# Substitutions in an antibody Fv directed at ribonuclease P protein component 1

The starting design is an antibody Fv modelled against ribonuclease P protein component 1 from Nitrososphaerota. Its heavy chain lies mainly across the target's β-strands, while its light chain meets short helices and an adjoining loop.

Target, possibly a single domain of the protein: MTSPENVLVHEIIGLDAKIVESTDPTLEGVSGSIVFETKNMISIRSDLDSSVKQIAKRAAKKIEIKTHFGVCFISGSSLIGRPEDRISRLNN

Starting design: VH: QVQLVQSGAEVKKPGASVKVSCKASGYTFTDLVIHWVRQAPGQGLEWIGEFIIFFDSANYNEKFKSKATMTVDTSTNTAYMELSSLRSEDTAVYYCASKDFYDDILGLSYWGQGTLVTVSS VL: DIQMTQSPSSLSASVGDRVTITCSASSSVAMVYWYQQKPGKAPKLLIYDDSKLASGVPSRFSGSGSGTDYTFTISSLQPEDIATYYCQQSNNTSPTFGQGTKVEIK

Predicted structure:
């Protein structure tokens, strides 16, 4: 089960997220459910109009993610890679 | 090797509509993101929008939301863009281009040959 | 939308010259791409992710930069490099292109 303490080592698909800070200011405020994830991107189905936005993880300086047990703030760069690859980086 | 083959040139009168096609081959169609880009004579490139086939979802440049409608037909591996209420300033070459949905850092790696749409009275 | 401003709008150089094109963004961008367009043809991707060469692209082409300021370089201009070059920012809600730089051989 995903929590603020383990979000970097779990799949984030299905969690609600909001882009709080970004190198691209047009991304700030984008919010919705995470519907897909690749090595470099997250796809968010927008709360506003249900369109899917593909967002570069490294452009997202601060992401609010709602987990089952609380809200956390992480950088998009810390999410680079798949969850299994992130586990490898953390154990090194 | 994605190949994108577009429909032929069109000449239209102001107020008419046009539908440009872009047939993809050489790759799984649902793994593509199809972009539309236009280039007026002697001018630069202008992004119209993208269609994420995996999600059946379109994103438009705000400038083109009331002008362009993008669709796909997965049974024929063909993307379409319809332009409505054509004006003389819509005269341009219209390109489709593809990005890989999964290897999303690579940019617009494959381009169609372009479709000239001429709007004249 | 993020505006991408290229400089210069055109240039003329000799074979073997080093050519530099700049692209300035109106706000910080995550990824910049460079395209080559020869007359009558579709654009061709040369550089992705700021500095990486697309497959089959000669090593005389390079890109660099970060934040708002990006540079594209042809280290030794060749006759086949006559084209218009475009930068593009991508992976935001509305990708945008620079206005283009026309490169000619004198």
């Amino acid at each position: 089960m995903t929590s603020p303490e383990n979000v970097l080592v779990h799949e984030i698909i299905g969690l609600d997220a909001k882009i709080v800070e970004s190198t691209d200011p047009t991304l700030e405020g984008v919010s919705g459910s995470i519907v897909f994830e690749t090595k470099n991107m997250i796809s968010i189905r927008s709360d506003l109009d249900s369109s899917v936005k593909q967002i570069a993880k490294r452009a997202a300086k601060k992401i609010e993610i709602k987990t089952h047990f609380g809200v956390c703030f992480i950088s998009g760069s810390s999410l680079i890679g798949r969850p299994e690859d992130r586990i490898s980086r953390l154990n090194n | 090797q994605v190949q994108l083959v577009q429909s032929g040139a069109e000449v239209k009168k102001p107020g008419a509509s046009v539908k440009v096609s872009c047939k993809a081959s050489g790759y799984t169609f649902t793994d593509l993101v199809i972009h539309w880009v236009r280039q007026a004579p002697g001018q630069g490139l202008e992004w119209i929008g993208e269609f994420i086939i995996f999600f059946d979802s379109a994103n438009y440049n705000e400038k083109f939301k009331s002008k362009a409608t993008m669709t796909v037909d997965t049974s024929t591996n063909t993307a379409y863009m319809e332009l409505s209420s054509l004006r003389s300033e819509d005269t341009a070459v219209y390109y489709c281009a593809s990005k890989d949905f999964y290897d999303d850092i690579l940019g617009l790696s494959y381009w169609g040959q372009g479709t000239l749409v001429t709007v004249s009275s | 939308d993020i505006q991408m401003t290229q400089s210069p709008s055109s240039l003329s150089a000799s074979v073997g010259d080093r050519v530099t094109i700049t692209c300035s963004a109106s706000s910080s961008v995550a990824m910049v791409y460079w395209y080559q367009q020869k007359p009558g043809k579709a654009p061709k991707l040369l550089i992705y992710d700021d500095s990486k060469l697309a497959s089959g692209v000669p090593s005389r082409f390079s890109g660099s930069g970060s934040g708002t300021d990006y540079t594209f370089t042809i280290s030794s201009l060749q006759p086949e490099d006559i084209a218009t070059y475009y930068c593009q920012q991508s992976n935001n809600t509305s990708p945008t292109f620079g206005q283009g730089t026309k490169v000619e051989i004198k």

All structures and binding effects described here come from computation rather than measurement. Heavy- and light-chain residues carry the prefixes H: and L:, and target residues have none. Numbering is sequential along each chain.

In CDR-H2, H:Phe55 rests against Val35, Phe36 and Val52, and H:Ile52 against Gln54. H:Ser57 and H:Asn59 hydrogen-bond to the Val52 backbone, and H:Asn59 also bonds to Lys53. In CDR-H3, H:Phe101 and H:Tyr102 meet Phe36, while H:Asp104 hydrogen-bonds to Thr38. On the light chain, L:Asp49 and L:Asp50 form salt bridges with Arg58, and L:Asn92 bonds to Asp24 and lies against Leu27.

Each variant is built from and compared with the working design, the best one so far.

## Variant 1

H:Asn59→Arg, H:Tyr102→Asp and L:Asp49→Ser together decrease predicted affinity. Arginine gives up the hydrogen bonds to Val52 and Lys53 and places a positive charge near that lysine, where repulsion is likely. H:Asp102 only grazes Phe36, and L:Ser49 cannot keep the Arg58 salt bridge. These effects cannot be separated, and the starting design is kept.

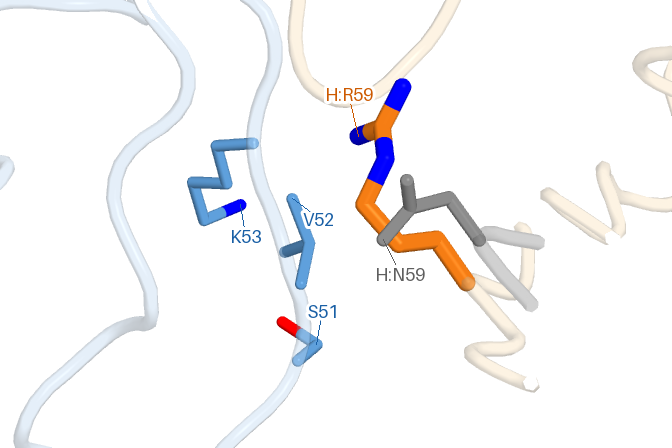
H:Asn59→Arg beside Ser51, Val52 and Lys53, with the old side chain gray, the new one orange and target residues blue. Dashes in these pictures mark polar contacts in a single prediction; the discussion ignores those that don't recur across predictions.

## Variant 2

With H:Ser57→Tyr and H:Phe101→Leu, predicted affinity decreases sharply. The complex cannot be modelled reliably, so the new contacts are unknown. Tyrosine may be too large for the spot where serine bonds to the Val52 backbone, and leucine removes an aromatic partner of Phe36.

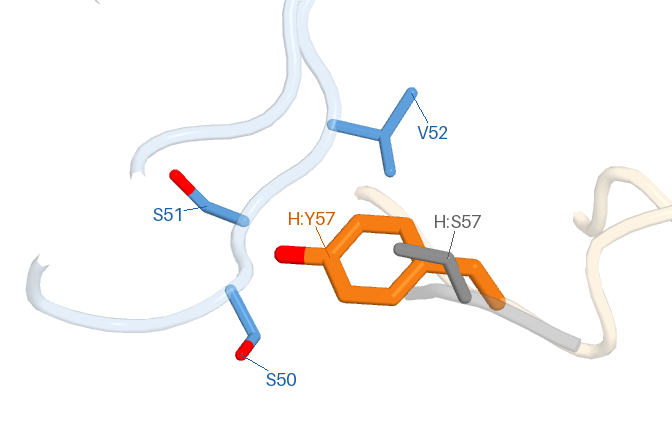
H:Ser57→Tyr with target residues Ser50, Ser51 and Val52.

## Variant 3

Combining H:Phe101→Ala with L:Ser27→Asp and L:Val29→Phe in CDR-L1 causes a large decrease in predicted affinity. Alanine scarcely reaches Phe36, against which the original ring lies. Both new light-chain residues gain contact with Thr23, and L:Phe29 also meets Ala59, but L:Ile2 and L:Ser28 lose their packing nearby. The missing aromatic contact is a plausible contributor.

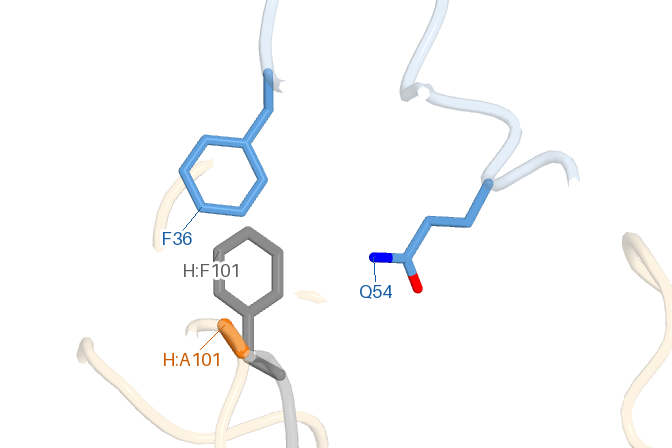
H:Phe101→Ala with target residues Phe36 and Gln54.

## Variant 4

H:Phe54→Tyr and H:Ala58→Thr in CDR-H2, with H:Ile105→Asn in CDR-H3, increase predicted affinity. None of these positions engages the target much, before or after. Neighbouring H:Asp104, however, exchanges packing against Met41 for contact with Lys39 and hydrogen bonds to the side chain and backbone of Asn40. Better seating on this target loop may explain the gain, which comes despite the loss of the L:Asp49 salt bridge. All three substitutions enter the working design.

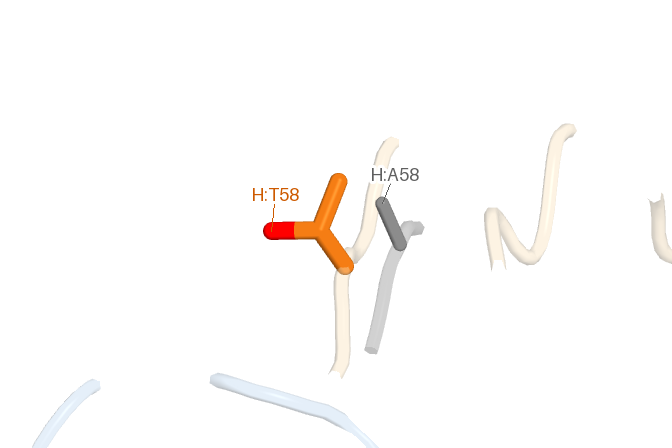
H:Ala58→Thr, with no target residue near enough to be drawn.

## Variant 5

This variant carries H:Ser57→Thr, H:Asp103→Asn and L:Ser28→Asp, and its predicted affinity decreases. Threonine still lies against Val52 but loses the backbone hydrogen bond, perhaps because its extra methyl group turns the hydroxyl away. H:103 stays off the target and L:28 keeps its Thr23 contacts, leaving H:57 as the likeliest cause.

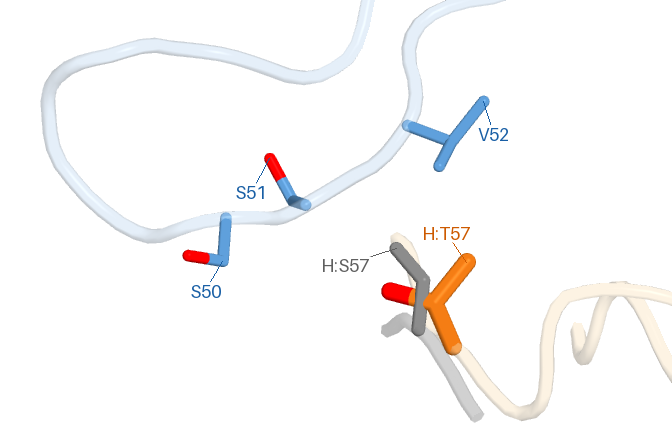
H:Ser57→Thr beside Ser50, Ser51 and Val52 of the target.

## Variant 6

After H:Thr58→Leu, H:Lys99→Leu and L:Asn91→Gln, predicted affinity decreases. In CDR-L3, L:Asn91 fits against Asp24 and Ala59 and pairs its backbone with that of Ala56. Glutamine keeps only the Asp24 contact, suggesting that the longer side chain unsettles the loop. The heavy-chain positions have at most marginal contact in either design.

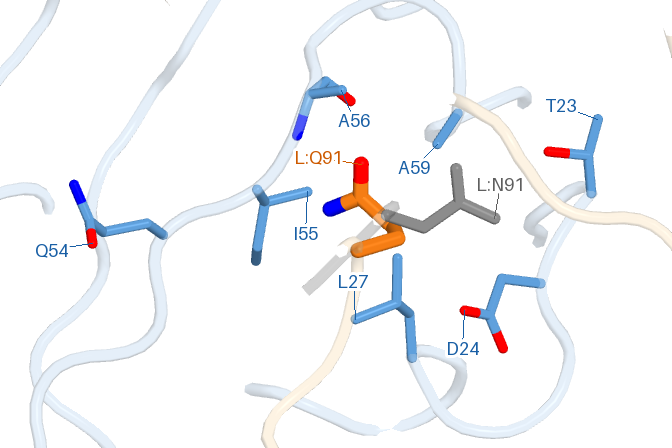
L:Asn91→Gln among target residues including Asp24, Ala56 and Ala59.

## Variant 7

H:Ile52→Met, H:Asn59→Tyr and H:Asp104→Gln greatly decrease predicted affinity, and no dependable binding geometry emerges. The replaced residues supply packing against Val52 and hydrogen bonds to Val52, Lys53, Thr38 and Asn40. Disturbing the strand and loop sites at once may be more than the interface tolerates.

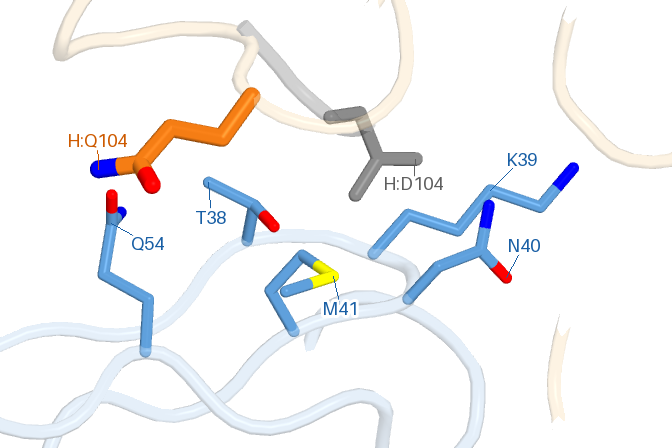
H:Asp104→Gln near Thr38, Lys39, Asn40 and Met41, with the variant laid onto the earlier design's pose.

## Variant 8

Pairing L:Ala30→Asp with L:Asn92→Ile decreases predicted affinity. Aspartate keeps the backbone-mediated bond to Arg58, but forms no salt bridge with it and loses contact with Ala59. Isoleucine stays against Leu27 and adds Asp24, a charged residue that may suit it poorly. The L:Asp49 salt bridge returns, so the contacts give no clear account of the decrease.

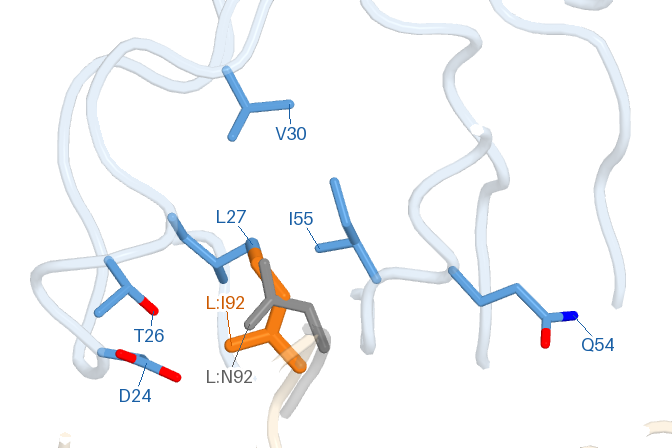
L:Asn92→Ile with target residues including Asp24, Leu27 and Ile55.

## Variant 9

With L:Asn92→Ser and L:Thr93→Ser in CDR-L3, predicted affinity increases. L:Ser92 keeps the Leu27 contact and adds Ile55, while L:Ser93 largely withdraws from Lys53. Elsewhere, the H:Phe101 backbone gains a hydrogen bond to Gln54, and H:Asn59 loses its bond to Lys53. Smaller side chains may let the loop settle closer to the target strand. Both serines are carried forward.

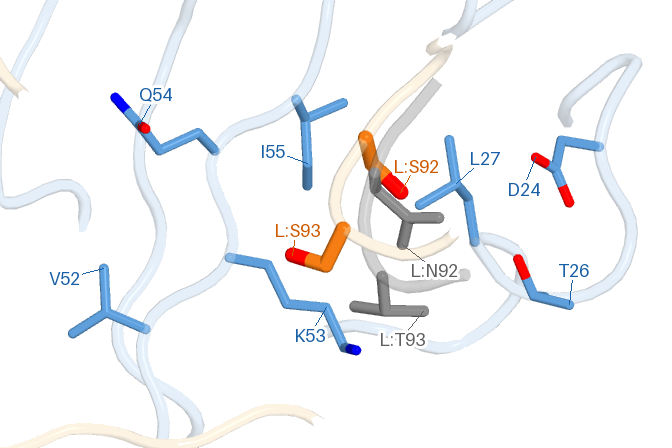
L:Asn92→Ser and L:Thr93→Ser near Leu27, Lys53, Gln54 and Ile55.

## Variant 10

H:Tyr102→Thr, H:Asp104→Thr and L:Ser93→Tyr lead to a decrease in predicted affinity. H:Thr104 rests against Met41 without any of aspartate's hydrogen bonds to Thr38 and Asn40, probably the main cost. H:Thr102 preserves contact with Phe36. L:Tyr93 reaches Leu27 and Lys53, although its neighbour L:Ser92 loses Ile55.

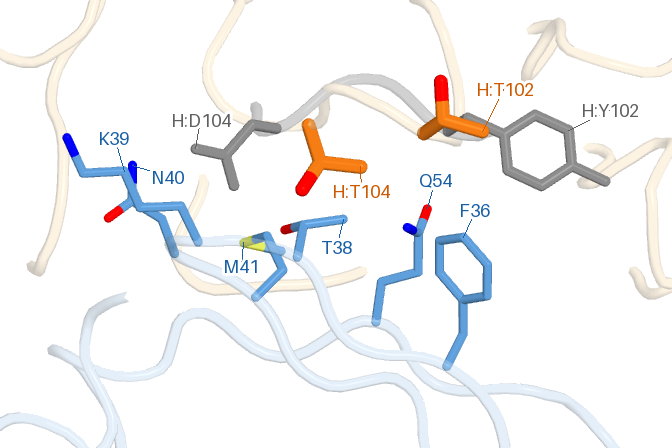
H:Asp104→Thr and H:Tyr102→Thr near Phe36, Thr38, Asn40 and Met41.

## Variant 11

When H:Asn59→Tyr accompanies L:Asn91→Val, predicted affinity decreases. Tyrosine leans against Lys53 instead of bonding to the Val52 backbone. Valine retains contact with Ala59 but loses the hydrogen bonds to Asp24 and the Ala56 backbone. At these sites, packing appears to be a poor replacement for asparagine's polar contacts.

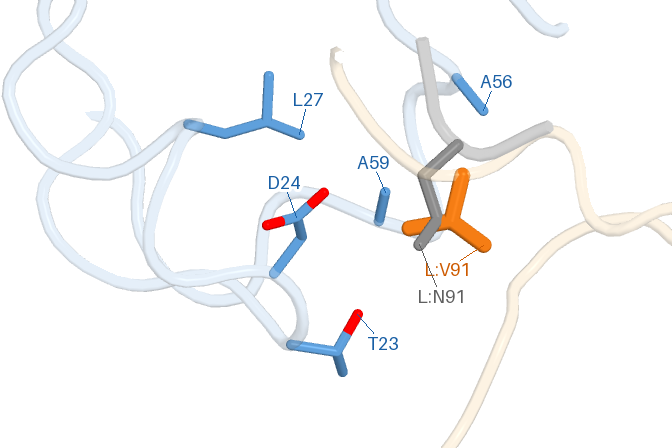
L:Asn91→Val with Thr23, Asp24, Leu27, Ala56 and Ala59 of the target.

## Variant 12

Introducing H:Ile52→Leu, H:Phe55→Tyr and H:Asp104→Lys decreases predicted affinity steeply. The Fv's placement is too uncertain to assign contacts. Lysine would replace a hydrogen-bond acceptor with a positive charge near Lys39, which is probably unfavorable. The other substitutions may also disturb the nonpolar fit around Val35 and Val52.

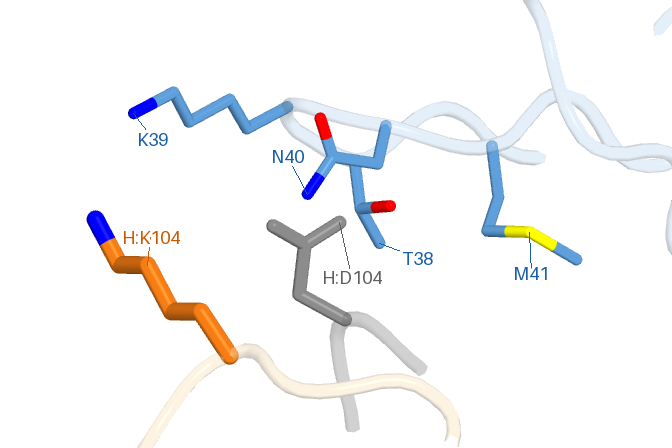
H:Asp104→Lys with target residues Thr38, Lys39, Asn40 and Met41.

## Variant 13

H:Phe55→Leu and L:Ser93→His produce a large decrease in predicted affinity. Leucine reaches Val52 but not Val35, suggesting that the larger ring is needed to span this hydrophobic patch. Histidine presses against Lys53, which serine only brushes. Hydrogen bonds from CDR-H3 to Gln54 and from L:Ser27 to Thr23 also disappear, and either substitution could contribute.

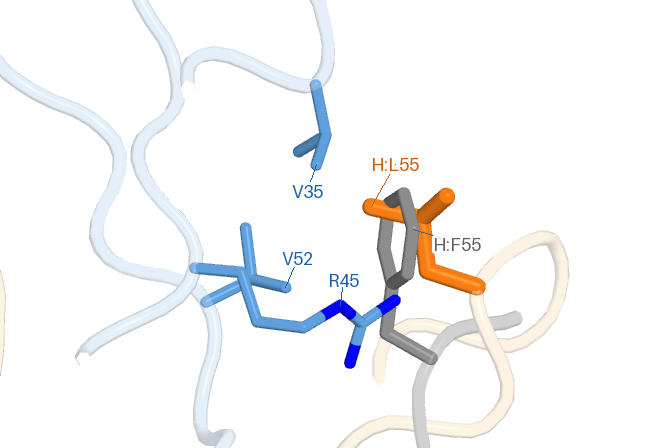
H:Phe55→Leu beside Val35, Arg45 and Val52.

## Variant 14

With H:Phe101→Leu and the CDR-L1 substitution L:Met31→Ala, predicted affinity decreases. Leucine stays against Phe36, but both the packing and the backbone-mediated bond to Gln54 are lost. H:Lys99 and H:Leu106 also release Gln54. Since L:Met31 has only glancing contacts to lose, removal of the phenyl ring is the more likely cause.

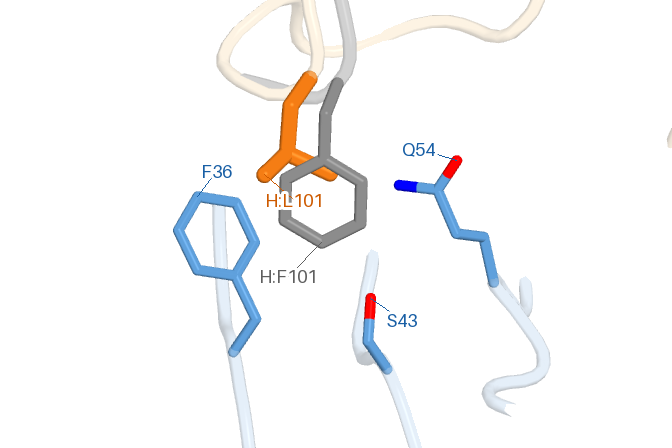
H:Phe101→Leu with target residues Phe36, Ser43 and Gln54.

## Variant 15

H:Tyr102→Asp, L:Met31→Ala and L:Ser90→Gly jointly increase predicted affinity. Aspartate keeps tyrosine's contact with Phe36, alanine lies clear of the target, and glycine, like serine, only skims Ala56. These contacts do little to explain the gain, which may be indirect: H:Phe55 gains packing against Phe36 and H:Ile52 against Gln54, while H:Phe101 and H:Leu106 lose theirs with Gln54. The first two substitutions also occur in unfavorable combinations (variants 1 and 14, respectively), so a group's outcome need not apply to each member. All three join the working design.

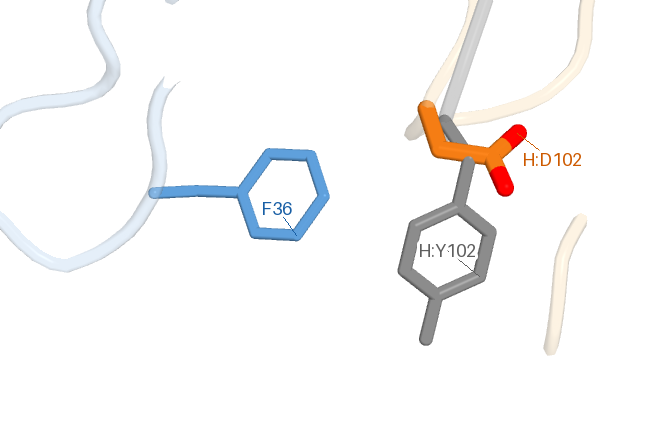
H:Tyr102→Asp beside target residue Phe36.

## Variant 16

On adding H:Ser57→Asn, H:Asp104→Asn and L:Ser93→Ile, predicted affinity decreases greatly, and the Fv shifts on the target. H:Asn57 preserves serine's contacts. H:Asn104 still touches Asn40 but loses the hydrogen bonds to Thr38, Lys39 and Asn40, suggesting that a similarly sized amide cannot replace the carboxylate. L:Ile93 meets Lys53 but forfeits the bonds that serine makes to the Gln54 backbone in the working design.

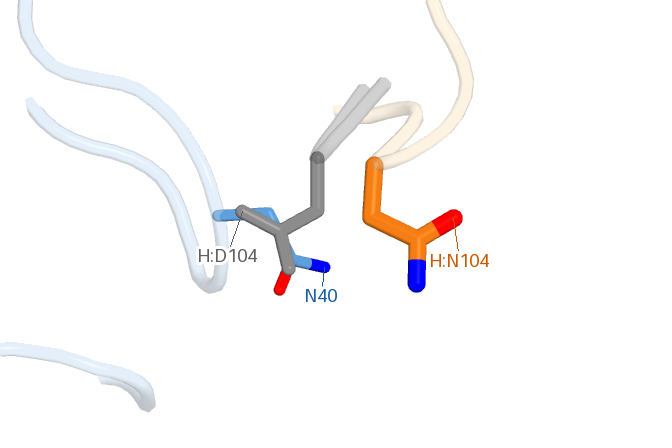
H:Asp104→Asn beside Asn40, with the old binder laid onto the new pose.

## Variant 17

H:Asp100→Glu in CDR-H3 and L:Ser94→Phe in CDR-L3 leave predicted affinity essentially unchanged. Neither acidic residue makes steady contact with the target. Phenylalanine turns a marginal contact with Lys53 into packing, without evident benefit, and the working design is retained.

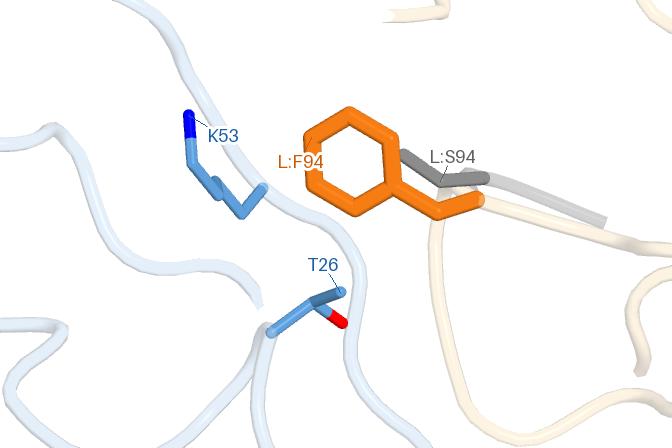
L:Ser94→Phe with target residues Thr26 and Lys53.

## Final design

The best design is variant 15, whose predicted affinity is far higher than that of the starting design. It carries H:Phe54→Tyr, H:Ala58→Thr, H:Tyr102→Asp, H:Ile105→Asn, L:Met31→Ala, L:Ser90→Gly, L:Asn92→Ser and L:Thr93→Ser.

Final sequence: VH: QVQLVQSGAEVKKPGASVKVSCKASGYTFTDLVIHWVRQAPGQGLEWIGEFIIYFDSTNYNEKFKSKATMTVDTSTNTAYMELSSLRSEDTAVYYCASKDFDDDNLGLSYWGQGTLVTVSS VL: DIQMTQSPSSLSASVGDRVTITCSASSSVAAVYWYQQKPGKAPKLLIYDDSKLASGVPSRFSGSGSGTDYTFTISSLQPEDIATYYCQQGNSSSPTFGQGTKVEIK

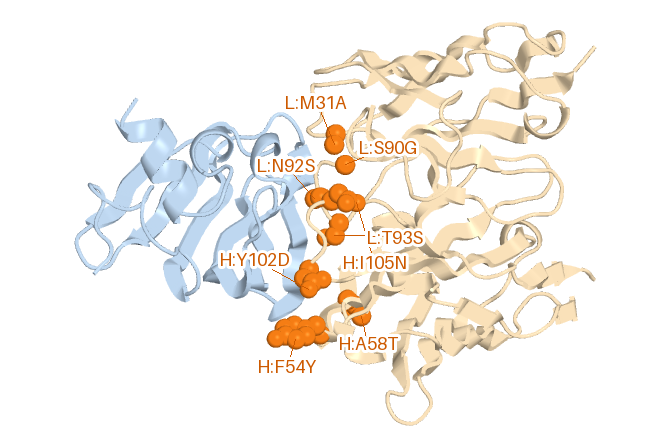
The whole final complex, with the target pale blue, the binder pale orange and side chains that differ from the start as orange spheres.

## What the target wants from a binder

Because substitutions are made in groups, preferences at single positions are inferences. The predictions favor phenylalanine at H:55 and H:101, covering the hydrophobic strand surface of Val35, Phe36 and Val52. They also favor aspartate at H:104, hydrogen-bonded to the Thr38–Asn40 loop. Every variant replacing one of these residues has lower predicted affinity, whereas H:102 need not be aromatic.

Along the target's Val52–Ala56 strand, compact polar residues are favored: H:Ser57 and H:Asn59 at the Val52 backbone, L:Ser93 at the Gln54 backbone, L:Ser92 against Leu27 and Ile55, and L:Asn91 between Asp24 and Ala56.

The predictions argue against bulky or branched replacements at these polar positions, smaller side chains in place of the two phenylalanines, and positive charge near Lys39 or Lys53. Preserving the hydrogen bonds to the target's backbone appears more useful than adding packing against Lys53 or restoring the L:Asp49 salt bridge to Arg58.